# Swapping side chains on an antibody against an Asanoa immunity protein

The target is immunity protein 8 of a polymorphic toxin system from Asanoa.

Target sequence: MMTLIAADGARTEDPDPATIATALRALTIENWFVILEENDDTFMQVAVKPDWFALERRAGGDETHVGAEVATIDEIIEAFQAYARQDPDWISRFTWARVRL

Starting antibody Fv, with VH and VL each numbered sequentially: VH: QVQLVQSGAEVKKPGASVKVSCKGSGYTDDDYIIHWVRQAPGQRLEWIGEILTFFGKAYYNQKFKGRVTLTVDISASTAYMELSSLRSEDTAVYYCARTRQFNWRLRRIKVWGQGTLVTVSS VL: DVVMTQSPLSLPVTPGEPASISCRSSQSDEDSDDNRIINWYLQKPGQSPQLLIYGVSKRASGVPDRFSGSGSGTDFTLKISRVEAEDVGVYYCMQLGQGFGTFGQGTKVEIK

A model of the two together, with the target as the first chain:
Amino acid sequence: MMTLIAADGARTEDPDPATIATALRALTIENWFVILEENDDTFMQVAVKPDWFALERRAGGDETHVGAEVATIDEIIEAFQAYARQDPDWISRFTWARVRL
Amino acid sequence: QVQLVQSGAEVKKPGASVKVSCKGSGYTDDDYIIHWVRQAPGQRLEWIGEILTFFGKAYYNQKFKGRVTLTVDISASTAYMELSSLRSEDTAVYYCARTRQFNWRLRRIKVWGQGTLVTVSS
Amino acid sequence: DVVMTQSPLSLPVTPGEPASISCRSSQSDEDSDDNRIINWYLQKPGQSPQLLIYGVSKRASGVPDRFSGSGSGTDFTLKISRVEAEDVGVYYCMQLGQGFGTFGQGTKVEIK
């Protein structure tokens, strides 16, 4: 079971692909992040930046927490939808670096 | 490693304004939130507000009802807090602090400035 | 708004003895949901606050394992298994969320 969470507090359990896309296309300064989580320590998430998106993933702790700069929302949507169906092929699409926490 | 360095102590009269600066070393690209917290003599810590660094979007404790303004100058790696219409009860040490993570499950205020004493006296 | 209530407000301790500080949130579980987190801070005399516990129970880097946090719902606890002289100061719980933060009153821990 996965939960989709937006910065405004909206939550959707087991979101379908269309729900994921809608939430991500609704990103703004006012609603500036979306999280898709399996649990409190395992998730994919994204935050809006002025000219790009900060895509992050975590799998069980700070040592697994990495991020990538992504140019388009379409790339983010594809990654989230793949993550939701547990397809790992999205991982190689990005250049990951450790996130300092 | 990362440090927040605040401007020096200020003495102000009632009705004036004060602007405290908070400069981050290593304030490079993704400090997501700068918090401001104050502590009056002998009193608890009190959260004033926070600002999202990249967008300058600020959120405020309602207690300060338009008297506080938070800003950030990313190119200077510096955040600012301006408090207007000062009263004697605004005498406090003002801290800046930061949270690096936007996910609230991981939010923690780990890095604090040294504090800035603001004294309001007639 | 949310009120964080700490107990006790003053806690004299003998070195080597355990200490326990409770923190209660005025919000209900239904209203508090997963968007909020409880952290604990120690403020030593003349210093900025320092993080001890985040996410209710996770120790911050460099914090000794004699410190532990627990709780759920509206009730949270910080425990020190064996108080040492350097542990004196004021302990604060804090609820931190999206666009808000609230500290408890503080608990002053001092050596008897």

Every structure and outcome here is a computed prediction, not a laboratory measurement.

## CDR-H3 and CDR-H2

Does VH D30S + R100L + Q101G with VL D34G give the target a stronger partner than the starting design, our first parent? VH Gln101 hydrogen-bonds to target Gln45, Glu56 and His65, and VH Arg100 rests against target Arg100 and Leu101. Neither aspartate makes much contact.

No, the predicted partner is equivalent, so the parent stays. VH Leu100 still meets target Leu101, while glycine gives up the hydrogen bonds. Removing the repulsion between arginines may offset that loss.

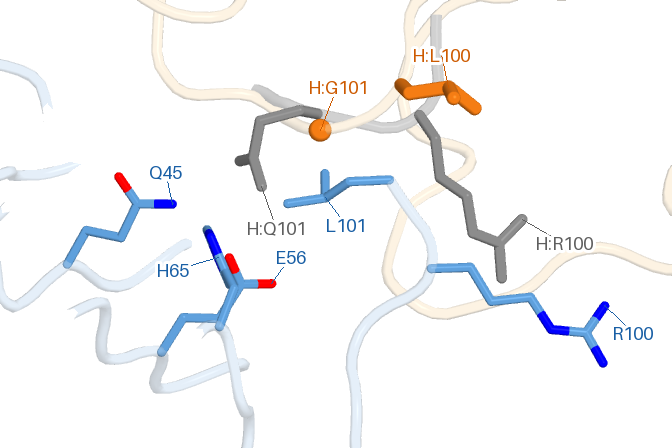
VH R100L + Q101G near target Gln45, Glu56, His65, Arg100 and Leu101, with old side chains gray, new ones orange and the target blue. These views use one predicted model apiece and draw its polar contacts as dashes; a bond that most other predictions lack is treated as absent in the text.

Is binding lower or higher after VH F55V + R100K + F102M + L106R? VH Phe102 nestles among target Trp32, Phe33, Gln45, Val46, Ala47 and Glu56. VH Phe55 covers target Ile29 and Val48 through Pro50, and VH Leu106 lies against target Phe43 and Arg58.

Lower, in the prediction. The binder shifts, VH Met102 leaves the aromatic patch, and VH Arg106 pairs with target Asp40. Lost hydrophobic packing is a plausible cause.

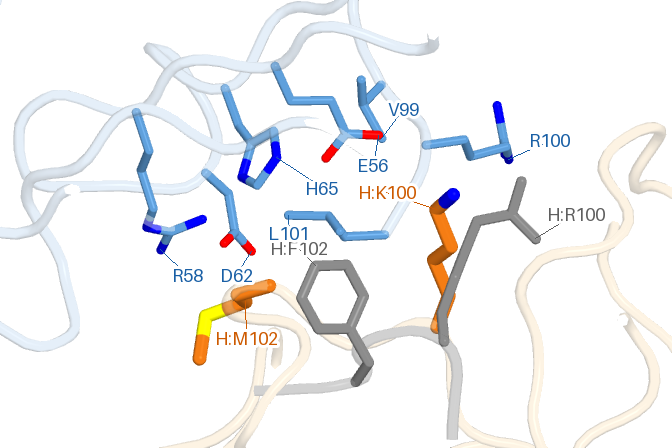
VH F102M + R100K near target Arg58, Arg100 and Leu101, with the old binder overlaid on the new pose.

Should you prioritize VH F54L + F55Y + R107N with VL N35T? Both phenylalanines touch target Lys49 and Pro50, VH Arg107 grazes target Phe33, and VL Asn35 hydrogen-bonds to target Arg11.

No, predicted binding falls. VH Leu54 and Tyr55 touch only target Trp32 and Ile29, respectively, and the VL hydrogen bond disappears. Either loss of contact could contribute.

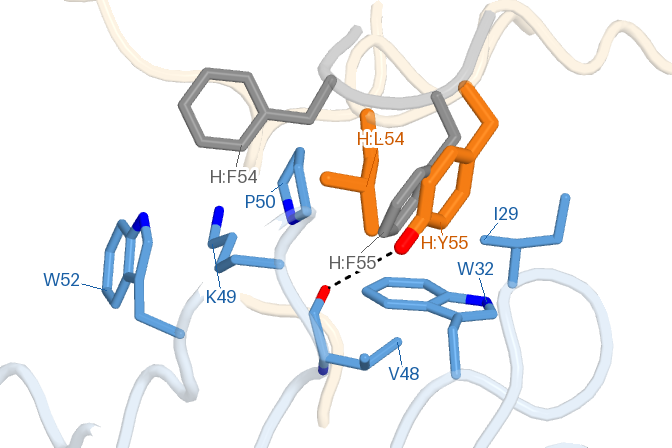
VH F54L + F55Y near target Ile29, Trp32, Lys49 and Pro50.

True or false: VH N103D + R108Y would outperform the parent? VH Asn103 touches target Ile35 and hydrogen-bonds to Gln45, while VH Arg108 forms a salt bridge with target Asp62.

False, it is predicted to underperform badly. Neither replacement keeps those contacts. Adding a negative charge and removing a positive one probably also suits this acidic surface poorly.

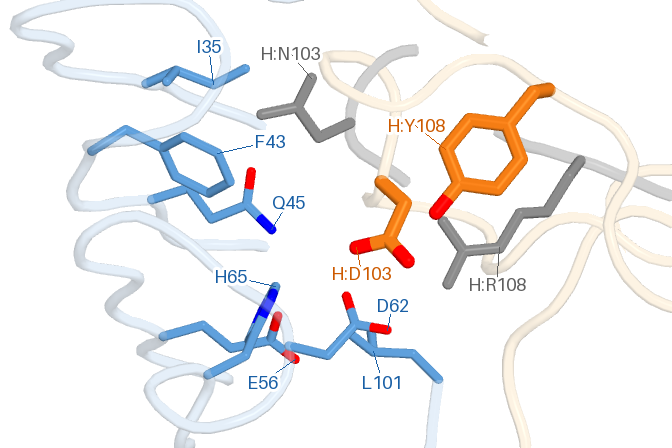
VH N103D + R108Y near target Ile35, Gln45 and Asp62.

If the budget covers only improvements, does VH F102L + K110F qualify? VH Phe102 occupies the patch around target Trp32 and Phe33, while VH Lys110 just brushes target Leu101.

It doesn't; modelled binding goes down. Both new side chains settle against target Leu101, and VH Asn103 loses its bond to target Gln45. Like methionine, leucine seems a poor substitute for a flat ring at VH 102.

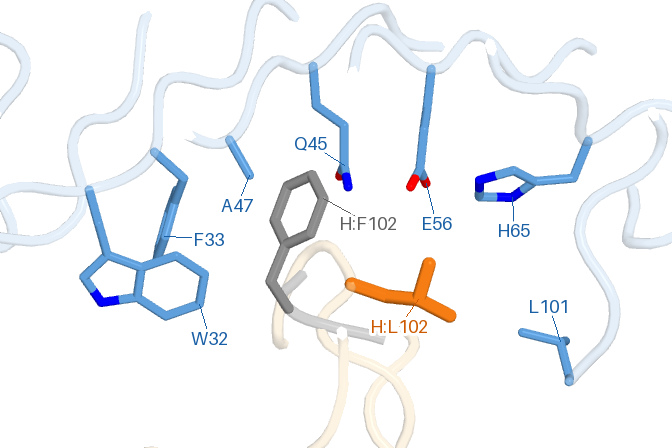
VH F102L near target Trp32, Phe33, Gln45 and Leu101.

Would VH F54R + F55Y + N103Y + R108K make a stronger partner? The old residues supply the packing around target Pro50, the hydrogen bond to Gln45 and the salt bridge to Asp62.

No, a weaker one is predicted. In a shifted pose, VH Tyr103 bonds to target Glu37 instead. VH Lys108 keeps the bridge but sits near target Arg58, and VH Arg54 approaches target Lys49. These like charges may add to the cost.

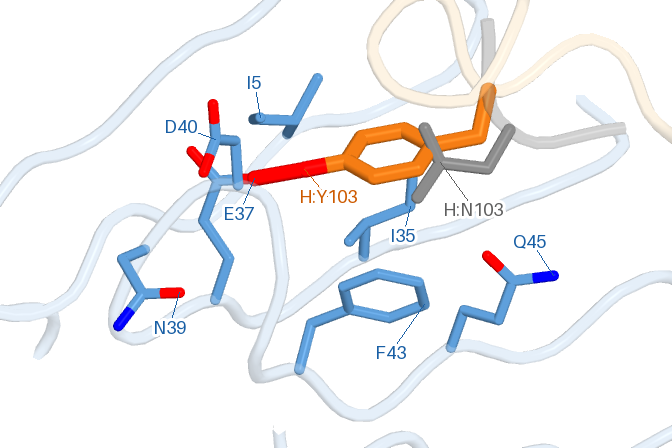
VH N103Y near target Ile35, Glu37, Phe43 and Gln45.

## Around target Ile29 and Phe43

Does binding rise or fall with VH F55I + L106K? VH Phe55 reaches from target Ile29 across to Pro50, and VH Leu106 leans on target Phe43 and Arg58.

Computed binding falls. VH Ile55 retains only target Ile29, and VH Lys106 turns to target Asp40. The binder moves, taking VH Phe102 off the target's aromatic rings. As with arginine at VH 106, a new salt bridge apparently fails to replace the packing.

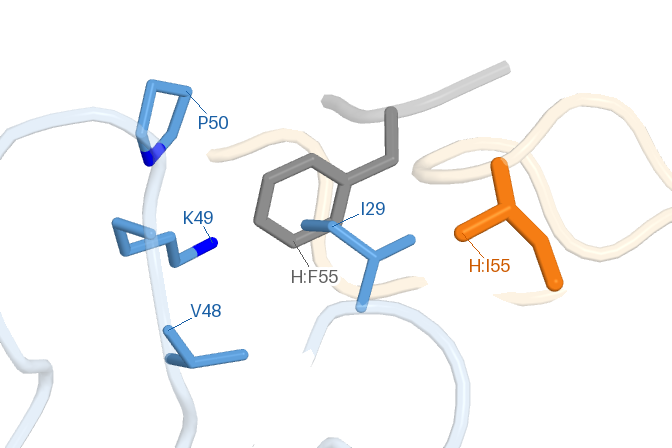
VH F55I near target Ile29, Val48, Lys49 and Pro50.

Does VH F55L with VL D34S deserve priority? This replaces the same phenylalanine, along with an aspartate that has no lasting target contact.

Not particularly; predicted binding is essentially unchanged. VH Leu55 touches target Ile29 and Trp32, and VL Ser34 stays free. The ring at VH 55 looks dispensable.

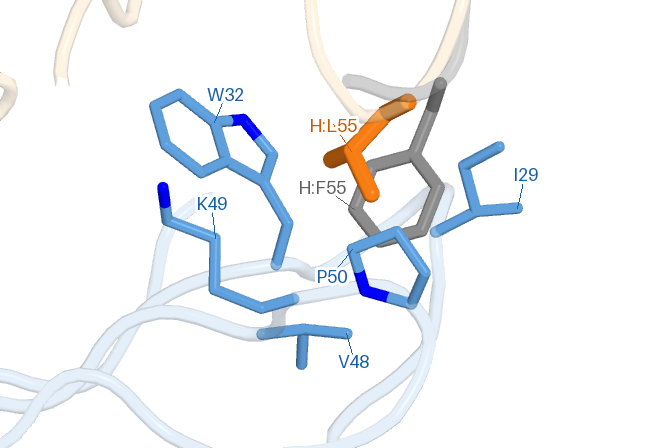
VH F55L near target Ile29, Trp32 and Pro50.

True or false: VH Y32L + L52T + F55T with VL D34N would beat the parent? Beyond the two positions just tried, this alters VH Tyr32 and Leu52, which both touch target Trp32. The tyrosine also meets target Lys49.

False, the two are predicted to tie. VH Thr55 skims target Ile29, and the other new residues make no stable contact. The contacts don't explain why losing so much packing costs so little.

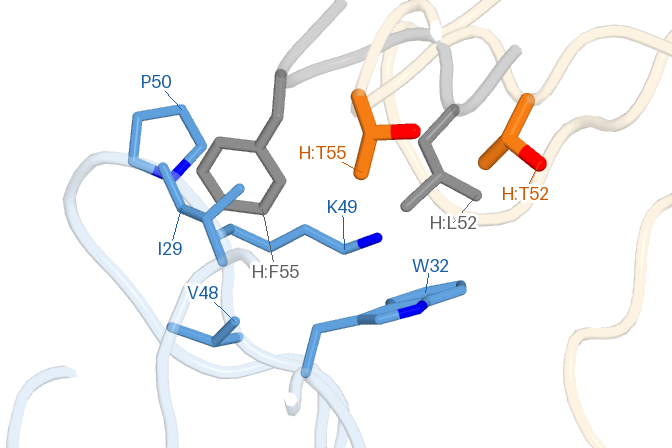
VH L52T + F55T near target Ile29, Trp32 and Lys49.

Does VH K57N + N103V + L106T with VL Q98S earn a place on a tight budget? VH Lys57 pairs with target Glu30, VH Asn103 and Leu106 hold target Gln45 and Phe43, and VL Gln98 grazes target Ala7 and Phe33.

It doesn't; predicted binding drops sharply. The salt bridge goes, VH Val103 moves to target Leu101, and VH Thr106 keeps only target Arg58. The pose shifts and VH Phe102 loses packing, suggesting that its neighbors help seat it.

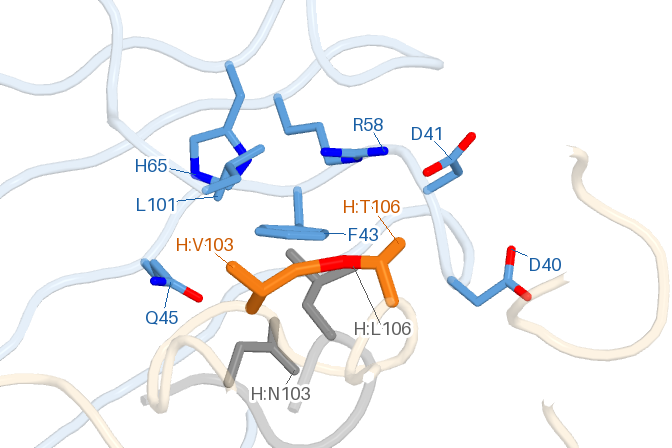
VH N103V + L106T near target Phe43, Gln45, Arg58 and Leu101.

Does the target get a stronger partner from VH Y32F + F55V + L106D + R108L? The first two positions flank target Lys49, VH Leu106 covers target Phe43 and Arg58, and VH Arg108 pairs with target Asp62.

No, a far weaker one is predicted. VH Asp106 gains a salt bridge to target Arg58 but abandons Phe43, while VH Phe32 and Leu108 lose touch with the target. Again, making CDR-H3 more negative probably hurts.

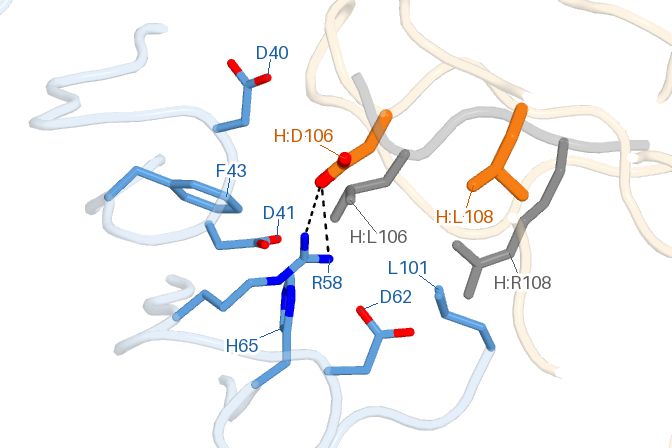
VH L106D + R108L near target Phe43, Arg58 and Asp62.

## CDR-H3 and CDR-L1

Is binding lower or higher after VH F102W with VL N35L? The phenylalanine sits against target Trp32 and Phe33, and the asparagine hydrogen-bonds to target Arg11.

Higher, by prediction, and this becomes the parent. VH Trp102 keeps the same neighbors with a larger ring, while VL Leu35 trades the hydrogen bond for packing against target Ile5, Gly9 and Phe33. Both plausibly bury more nonpolar surface, though their contributions can't be separated.

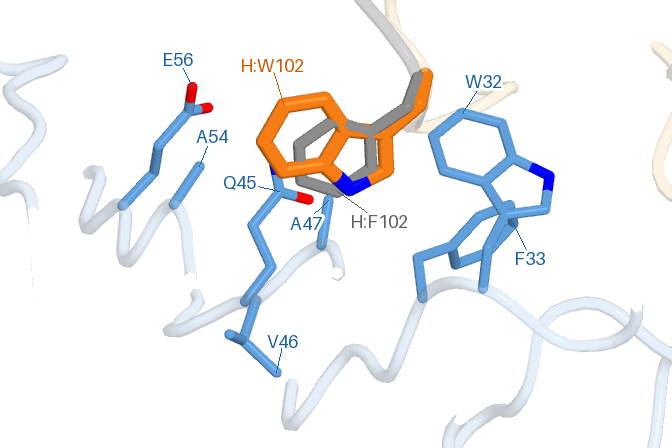
VH F102W near target Trp32, Phe33, Gln45 and Ala47.

Should VH Y27W + T28A + R100Y + N103P move up the queue? VH Tyr27 and Thr28 hardly engage the target. In this parent, VH Arg100 bonds to the backbone of target Arg100, and VH Asn103 bonds to target Gln45.

No, expected binding falls. VH Tyr100 finds target Glu56, but the pose shifts and VH Pro103 only rests against target Phe43 and Gln45. Proline cannot donate a hydrogen bond, which may matter here.

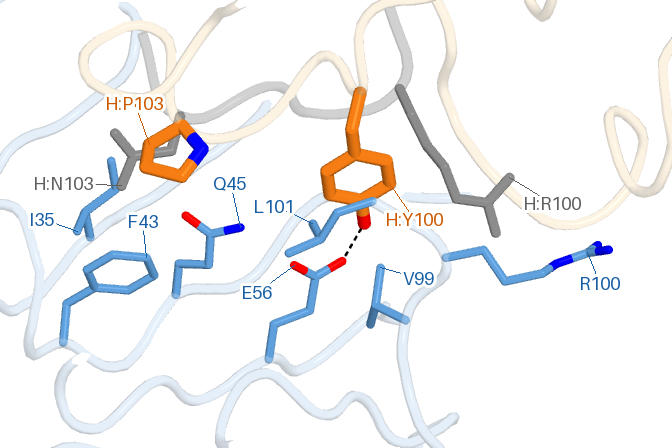
VH R100Y + N103P near target Phe43, Gln45, Glu56 and Arg100.

True or false: VH Q101G with VL D33N would do better than the parent? The glutamine bonds to target Gln45, Glu56 and His65, while the aspartate brushes target Asp8 and Gly9.

False, it is predicted to do worse. Glycine erases that network, and VL Asn33 remains peripheral. The lost bonds are the likely cause, although the first round's tie suggests their value depends on the surrounding residues.

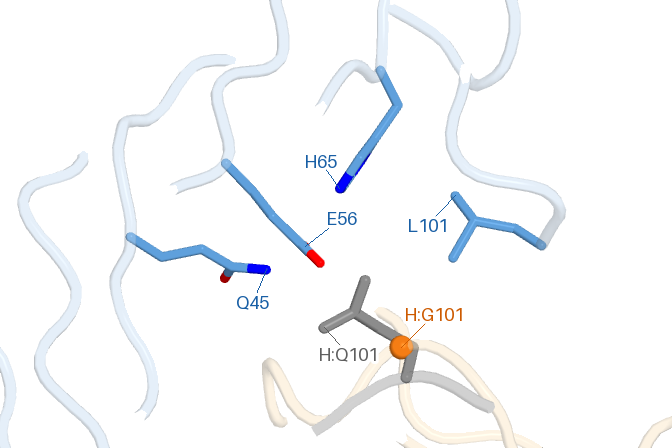
VH Q101G near target Gln45, Glu56 and His65.

With money only for gains, does VH F54M with VL L35Y qualify? VH Phe54 touches target Lys49, and VL Leu35 sits against target Ile5, Gly9 and Phe33.

It doesn't; predicted binding declines. VH Met54 keeps target Lys49 and adds Trp32, but VL Tyr35 finds no stable contact. Tyrosine may be too bulky for the spot leucine fills.

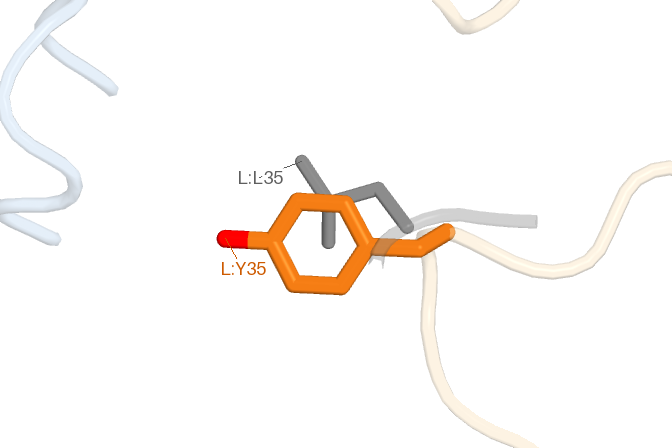
VL L35Y, with the old binder overlaid on the new pose.

## CDR-H2 and target Trp32

Would VH G26A + Y27R + F55L + R100Q be a stronger partner? VH Gly26 and Tyr27 make little or no contact, VH Phe55 spans target Ile29 and Val48 through Pro50, and VH Arg100 holds the target's backbone.

No, an equivalent one is predicted, and the parent stays. VH Leu55 meets target Trp32. VH Gln100 sheds both a hydrogen bond and a repulsion with target Arg100, while VH Arg27 brings a like charge back. These effects may roughly cancel.

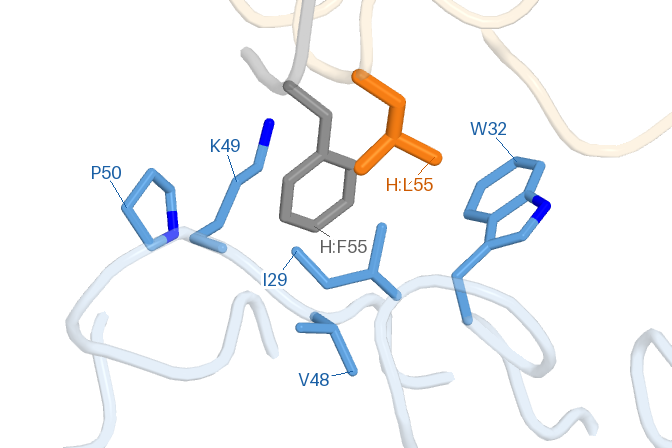
VH F55L near target Ile29, Trp32 and Lys49.

Does binding go down or up with VH F54W + F55L + W104P + R107S? Both phenylalanines touch target Lys49, VH Trp104 lies against target Ile5, Arg11 and Ile35, and VH Arg107 has no regular partner.

Up, in the prediction, so these swaps are kept. VH Trp54 lies against target Trp32 and Lys49 and hydrogen-bonds to the Val48 backbone. VH Leu55, Lys57 and Tyr59 also close around target Trp32, while VH Pro104 and Ser107 stay clear. The fuller CDR-H2 contact probably outweighs the packing lost at VH 104, though no swap is isolated.

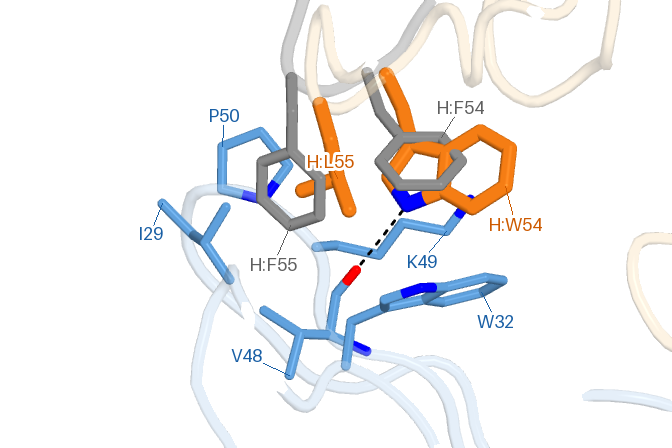
VH F54W + F55L near target Ile29, Trp32, Val48 and Lys49.

## The whole interface

The best design carries VH F54W + F55L + F102W + W104P + R107S and VL N35L.

Its sequence: VH: QVQLVQSGAEVKKPGASVKVSCKGSGYTDDDYIIHWVRQAPGQRLEWIGEILTWLGKAYYNQKFKGRVTLTVDISASTAYMELSSLRSEDTAVYYCARTRQWNPRLSRIKVWGQGTLVTVSS VL: DVVMTQSPLSLPVTPGEPASISCRSSQSDEDSDDLRIINWYLQKPGQSPQLLIYGVSKRASGVPDRFSGSGSGTDFTLKISRVEAEDVGVYYCMQLGQGFGTFGQGTKVEIK

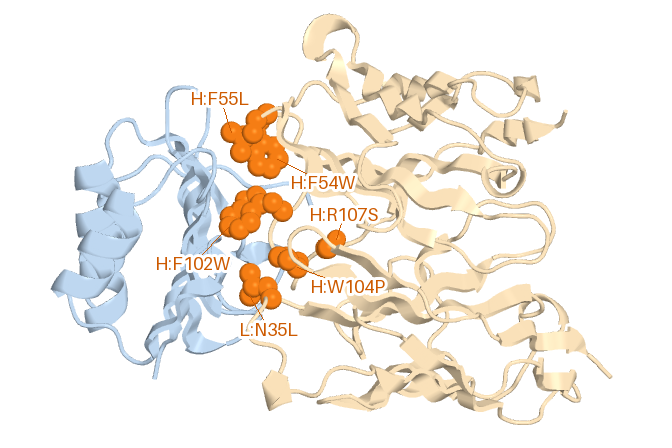
The final complex, with the target pale blue, the binder pale orange and side chains that differ from the start as orange spheres.

Because swaps always come in groups, preferences at single positions are inferences. The predictions favor a large aromatic at VH 102 against target Trp32 and Phe33, with leucine at VL 35 covering target Ile5 and Phe33. Tryptophan at VH 54 offers both packing and a backbone hydrogen bond. VH 55, VH 100 and VL 34 allow some variety.

Around that core, they favor VH Gln101 and Asn103 for hydrogen bonds to target Glu56 and Gln45, VH Leu106 against target Phe43, and VH Arg108 paired with target Asp62. They disfavor nonaromatic side chains at VH 102, tyrosine at VL 35, replacing VH Asn103, and making CDR-H3 more acidic. A charge of either sign at VH 106 is also predicted to be a poor trade, even when it forms a salt bridge.